Target, a uracil-DNA glycosylase-like domain-containing protein from Clostridia: MDEYKSRKYAELVERVKQKYRNHPVCTDKLELGWCDLLPGEDLCQEINLWTYWQGWGYAKHTPHIKYMLIGQDFGPPEKEEAKGTIANVREMNKGNDVMFHKHVDLSAKDSQTDFNLIKYFSLIGKPDIHKNRYSGLFFCNCNLGYRKGNYSGNMTRRVLENDSQEMKELVDILQPENIICLGLDTSVVMIRTLMDAKFSCNNFSELIGDGSPYQYGDTYIYPVAHPGYWGTRNRGSSNVEKDWMRIRK

Starting design, a 67-residue minibinder: MINITKELIKSLDSEQKYELAKKVVEESGEYGGEDINYDIRSFKRNKSSKRLQELADLLEEILKDDS

The site combined two neighboring patches of the target. The binder's second helix lay along Gly153 to Arg157, Leu184, Asp185, Arg192 and Asn202. The following loop and the third helix reached toward His226 and a helical stretch of the target running from Trp230 to Asn234.

Every structure and effect reported here came from a computer prediction, and none was measured. Each round made substitutions in the reference, meaning the best binder so far, and was compared with it.

## Round 1: Y18E/Y38E

The binder's Tyr18 rested against target Arg157, Leu184, Asp185 and Asn202 and hydrogen-bonded to Asp185, while its Tyr38 leaned on Asn234. With glutamate at both positions, predicted binding was sharply reduced, and the starting design remained the reference.

No reliable pose emerged. Glu18 would remove a broad ring and put negative charge beside Asp185, a plausible cause, although the two substitutions could not be separated.

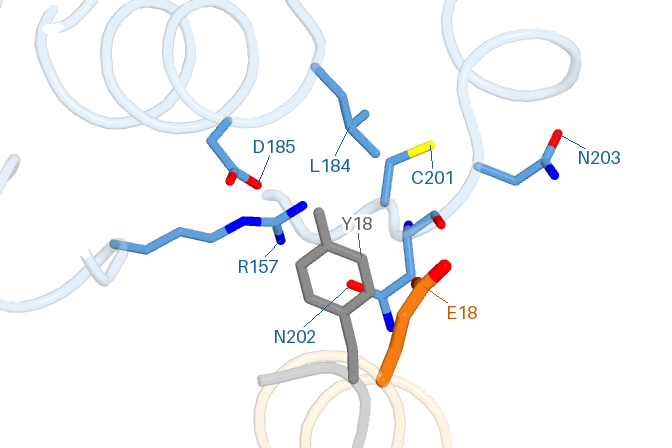
Y18E laid onto the earlier design's pose near target Arg157, Leu184, Asp185 and Asn202, with the old side chain gray, the new one orange and target residues blue. Throughout, dashed lines are the polar contacts of just the one model drawn; the text goes by what most predictions agree on, which may be fewer bonds.

## Round 2: E15D/E19R

Glu15 of the binder formed salt bridges with target Arg157 and Arg192. Its Glu19 lay against Thr156 and hydrogen-bonded to the backbone of Arg157. The pair was predicted to be severely damaging and was dropped.

The binder's placement became uncertain. Aspartate keeps the charge but may be too short to reach both arginines, and Arg19 would bring positive charge to an already basic patch.

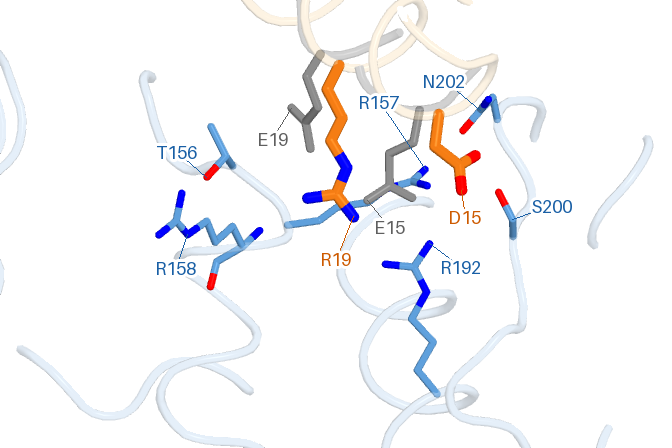
E15D/E19R laid onto the earlier design's pose, with target Thr156, Arg157 and Arg192.

## Round 3: G32R/E34D

In the binder's loop, Gly32 only grazed target Trp230, Gly231 and Asn234. Glu34 fitted among Gly183, Phe204, Ala225, Gly231 and Asn234, hydrogen-bonding to the backbones of Leu184 and His226, while its own backbone bonded to Phe204 and Asn234. Predicted binding improved, and this variant became the reference.

Arg32 settled against Trp230, and binder Glu27 gained a salt bridge to target Lys29. Asp34 kept only the bonds to Leu184 and His226, suggesting that these mattered more than the glutamate's other contacts. Either substitution could have supplied the gain.

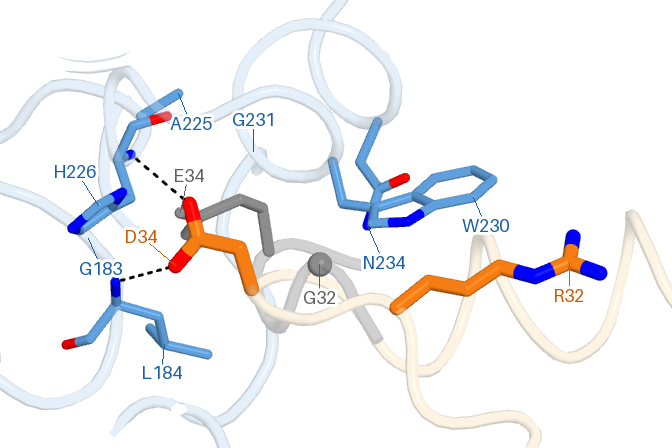
G32R/E34D with target Leu184, His226, Trp230 and Asn234.

## Round 4: Y18F/Y38S

Binder Tyr18 still bonded to target Asp185 while touching Arg157, Leu184 and Asn202, and Tyr38 still met Asn234. These replacements greatly reduced predicted binding, so the reference stood.

The model found no dependable pose. Phenylalanine retains the ring but lacks the hydroxyl, so the bond to Asp185 may have been important, though Ser38 could also have contributed.

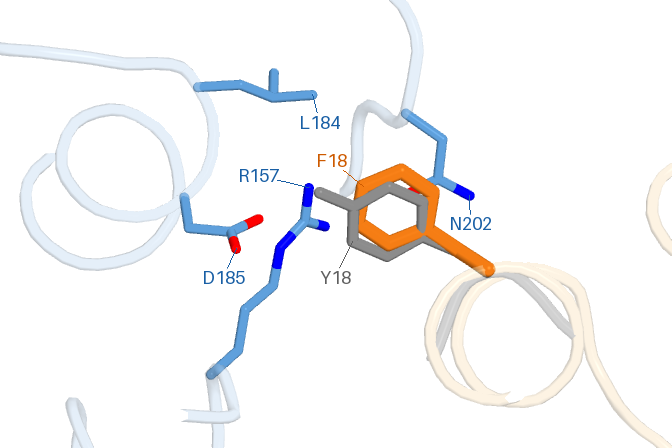
Y18F with target Arg157, Leu184, Asp185 and Asn202.

## Round 5: E19W/G33T

Binder Glu19 held the backbone of target Arg157 beside Thr156, and Gly33 brushed Trp230 and Asn234. The combination was predicted to be highly damaging and was not kept.

It gave no trustworthy arrangement of the two chains. Tryptophan cannot accept a hydrogen bond as a carboxylate does, and branched threonine might prevent a loop shape that glycine allows.

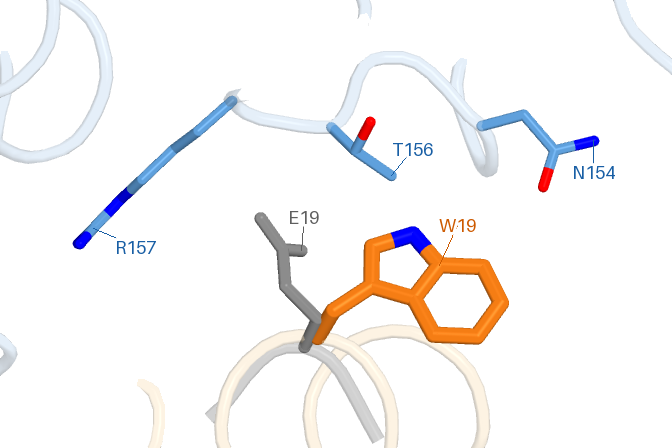
E19W with target Asn154, Thr156 and Arg157.

## Round 6: Y18E/Y38M

The same binder tyrosines were replaced again, Tyr18 from its seat by target Leu184 and Asp185, and Tyr38 from beside Asn234. Predicted binding was again much reduced, leaving the reference in place.

No convincing pose formed. An uncharged residue at 38 did not rescue Glu18, which was consistent with position 18 being the problem.

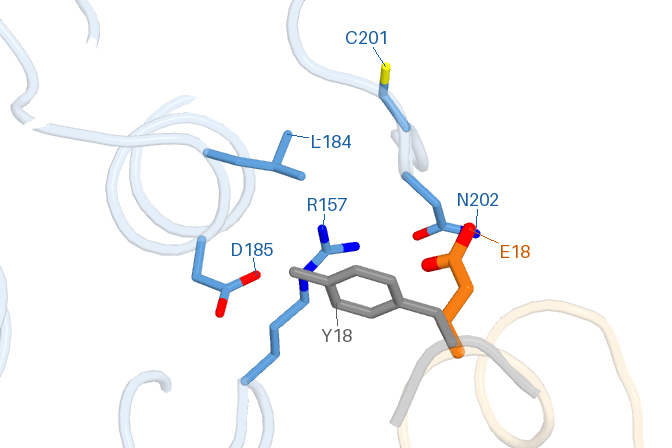
Y18E laid onto the earlier design's pose, with target Arg157, Leu184 and Asp185.

## Round 7: Y31G/D35N

Neither Tyr31 nor Asp35 of the binder touched the target steadily in the reference, although the backbone of Asp35 had bonded to Asn234 in the starting design. The prediction showed a large reduction in binding, and the pair was discarded.

The pose was unresolved, and direct contacts did not explain the loss. These residues may have helped shape the loop that presented Asp34.

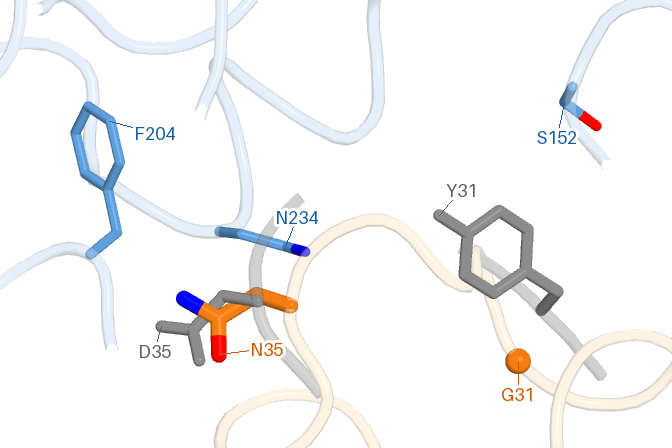
Y31G/D35N laid onto the earlier design's pose, with target Ser152, Phe204 and Asn234.

## Round 8: Y18N/Y31W

Binder Tyr18 covered target Arg157, Leu184 and Asn202 and bonded to Asp185, whereas Tyr31 had no regular partner. Exchanging them was predicted to be very damaging, and neither substitution was retained.

The binder could not be placed with confidence. Asparagine can donate a hydrogen bond but lacks tyrosine's reach and surface. Together with Phe18, it suggested a need for both ring and hydroxyl, though Trp31 clouded the reading.

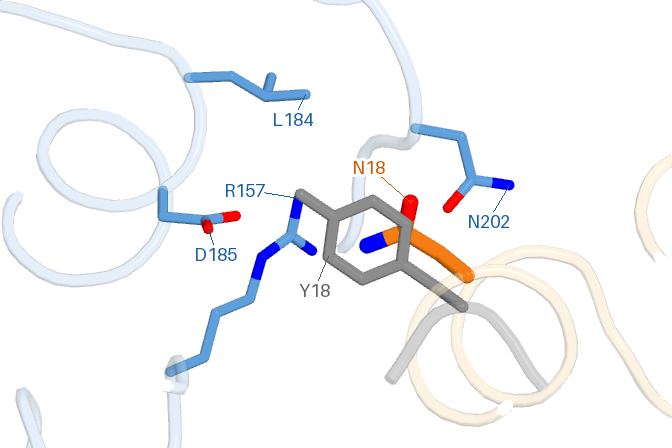
Y18N with target Arg157, Leu184, Asp185 and Asn202.

## Round 9: E19K/Y38F

Glu19 of the binder contacted target Thr156 and the Arg157 backbone, and Tyr38 rested on Asn234. Predicted binding was heavily reduced, so the reference did not change.

There was no reliable pose to inspect. Phe38 preserved the ring, making Lys19 the likelier cause, since it reversed the charge near Arg157 and removed a hydrogen-bond acceptor.

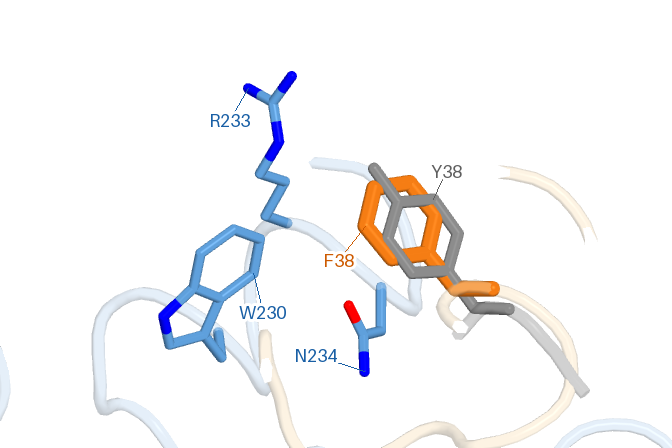
Y38F laid onto the earlier design's pose, with target Trp230, Arg233 and Asn234.

## Round 10: S14T/E26D

Binder Ser14 hydrogen-bonded to target Asn202 through both side chain and backbone. Further along the helix, Glu26 lay over Gly153 and bonded to the backbone of Asn154. The two substitutions were predicted to be strongly damaging and were set aside.

Although both were chemically conservative, no well-defined pose survived. Threonine's extra methyl might crowd Asn202, and aspartate might fall short of Asn154.

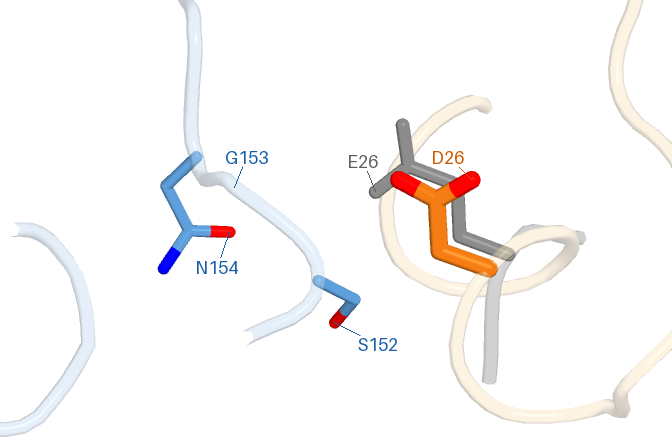
E26D with target Ser152, Gly153 and Asn154.

## Round 11: E19A/D34Q

The binder's Glu19 bonded to the target backbone at Arg157, and its Asp34 did so at Leu184 and His226. Removing both carboxylates reduced predicted binding by a wide margin, and the reference was kept.

Ala19 made no lasting contact, and Gln34 lay against His226 and Gly231 without the backbone bonds. Binder Glu26 also lost Gly153 and Asn154, while Glu15 gained a bond to Ser200. Backbone NH groups are good partners for carboxylates, and the new contacts apparently could not make up for losing those bonds.

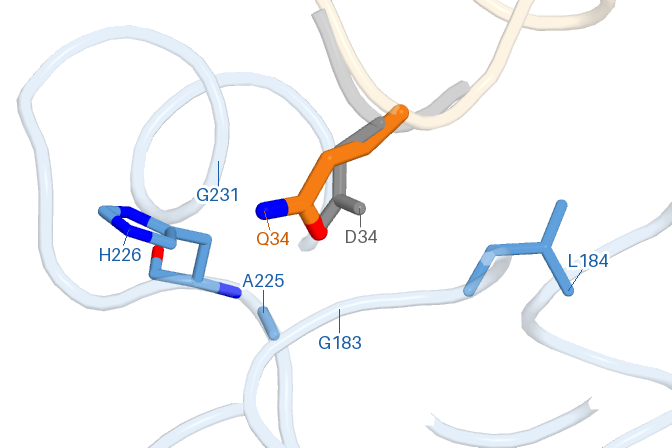
D34Q with target Gly183, Leu184, His226 and Gly231.

## Round 12: R32Y/Y38A

Binder Arg32 lay on target Trp230, and Tyr38 on Asn234. This pair was predicted to be advantageous and was carried forward as the new reference.

Tyr32 only skimmed Leu184 and Asp185, Ala38 still touched Asn234, and binder Glu26 lost its contact with Gly153. These contacts did not account for the gain. The ring at 38 was evidently dispensable here, which pointed toward positions 18 and 19 as the causes of the earlier losses involving Tyr38.

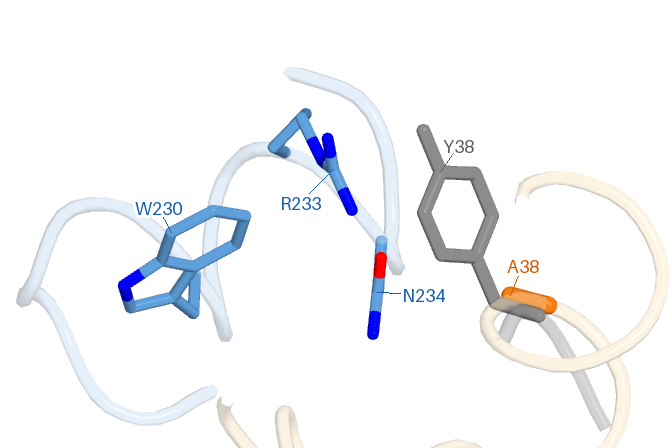
Y38A with target Trp230, Arg233 and Asn234.

## Round 13: S42W/K44R

On the binder's third helix, Ser42 scarcely reached target Arg233, and Lys44 had no steady contact. With tryptophan and arginine in their places, predicted binding was improved, and both entered the reference.

Trp42 packed against Arg233, binder Asp39 gained a salt bridge to the same arginine, and Glu26 returned to Gly153. An indole offers a broad face for an arginine side chain, and Arg44 still had no consistent partner. Trp42 was therefore the likelier contributor, though it was not tested alone.

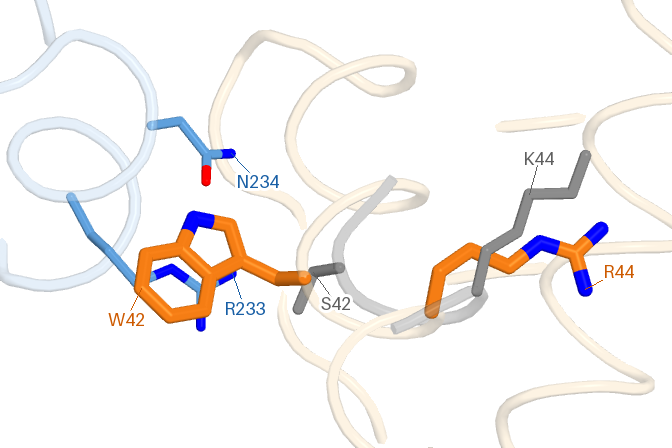
S42W/K44R with target Arg233 and Asn234.

## Round 14: E15A/E19D

Binder Glu15 now bonded to target Ser200 as well as pairing with Arg157 and Arg192, while Glu19 still met Thr156 and the Arg157 backbone. A steep reduction in predicted binding followed, and the variant was dropped.

Its pose could not be established. Alanine cannot form the salt bridges, and Asp19, though still acidic, may have lacked the necessary reach.

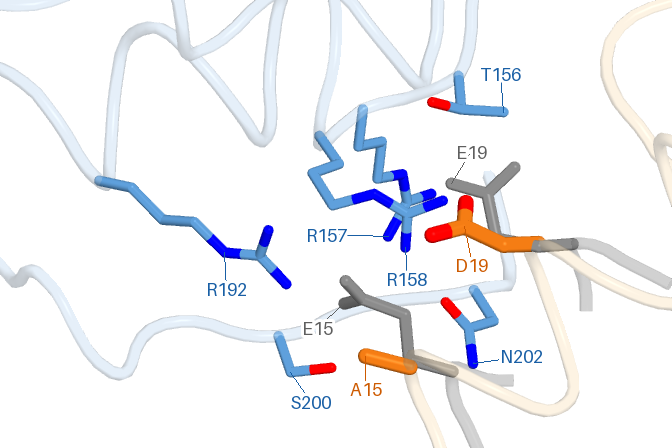
E15A/E19D with target Thr156, Arg157, Arg192 and Ser200.

## Round 15: E15Q/E26R

Glu15 tied the binder to target Arg157, Arg192 and Ser200, and Glu26 tied it to Gly153 and the Asn154 backbone. The model predicted these substitutions to be seriously damaging, so the reference held.

No credible pose resulted. Glutamine has glutamate's length without its charge, so the salt bridges probably mattered, but Arg26 also took away the acceptor facing Asn154.

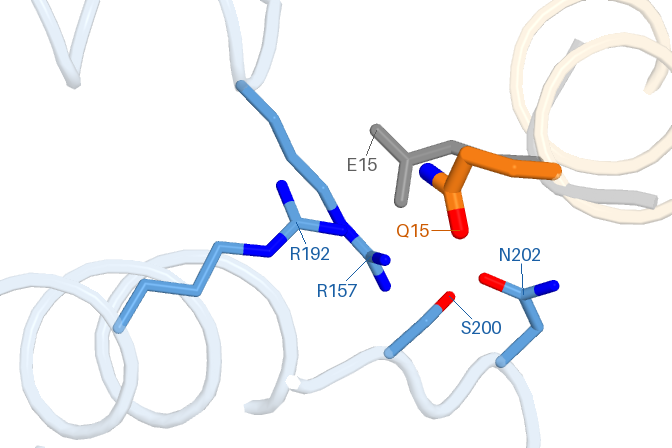
E15Q laid onto the earlier design's pose, with target Arg157, Arg192, Ser200 and Asn202.

## Round 16: E27K/D34L

Binder Glu27 sat close to the like-charged target Asp28. The binder's Asp34 touched Gly183 and bonded to the backbone of Leu184. Predicted binding was greatly reduced, and the pair was not adopted.

The complex had no confident geometry. Lys27 might have relieved the repulsion, but leucine cannot hydrogen-bond through its side chain. As with Gln34, losing the carboxylate was a likely cause.

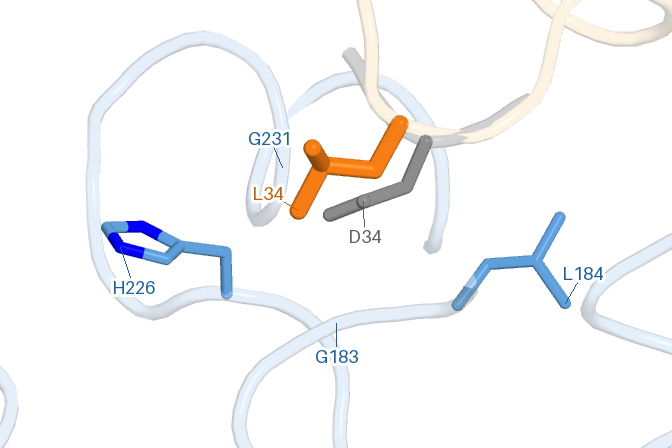
D34L with target Gly183, Leu184, His226 and Gly231.

## The final design

The best design overall came from round 13: MINITKELIKSLDSEQKYELAKKVVEESGEYYGDDINADIRWFRRNKSSKRLQELADLLEEILKDDS

It differed from the start by G32Y/E34D/Y38A/S42W/K44R. Its predicted binding was greatly improved, and its interface was modelled with confidence.

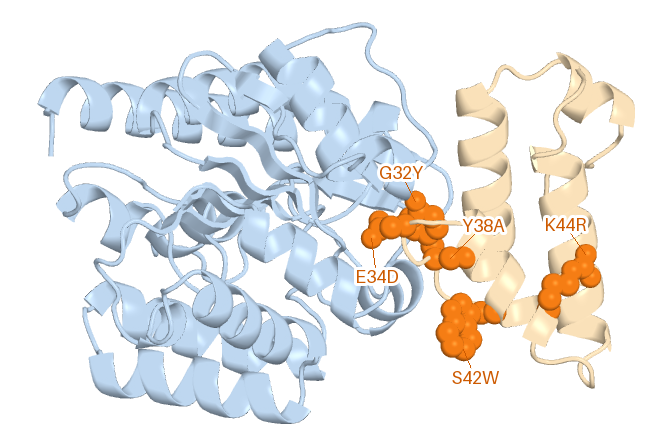
The whole final complex, with the target pale blue, the binder pale orange and the side chains that differ from the start as orange spheres.

## What the target wants

The predictions favored keeping the binding face of the second helix intact. It needed a tyrosine at 18, with a ring against target Leu184 and Arg157 and a hydroxyl for Asp185. Full-length glutamates were preferred at 15 for target Arg157 and Arg192, at 19 for the Arg157 backbone, and at 26 for the Asn154 backbone. Binder Ser14 met Asn202, while Lys22 and Lys23, never varied, paired with target Asp185 and Asp28.

In the binder's loop, the predictions favored a carboxylate at 34 facing the target's Leu184 backbone. Tyr31, which ended up against Trp230, and Gly33, whose backbone bonded to Asn234, appeared worth preserving. Room for improvement lay at 32 and on the third helix, where alanine sufficed at 38 and Trp42 and Asp39 together engaged target Arg233.

They disfavored shortening, neutralizing or reversing the glutamates at 15, 19 and 26, replacing Tyr18, or putting a neutral residue at 34. Because every substitution came in a pair, these preferences for single positions remained inferences.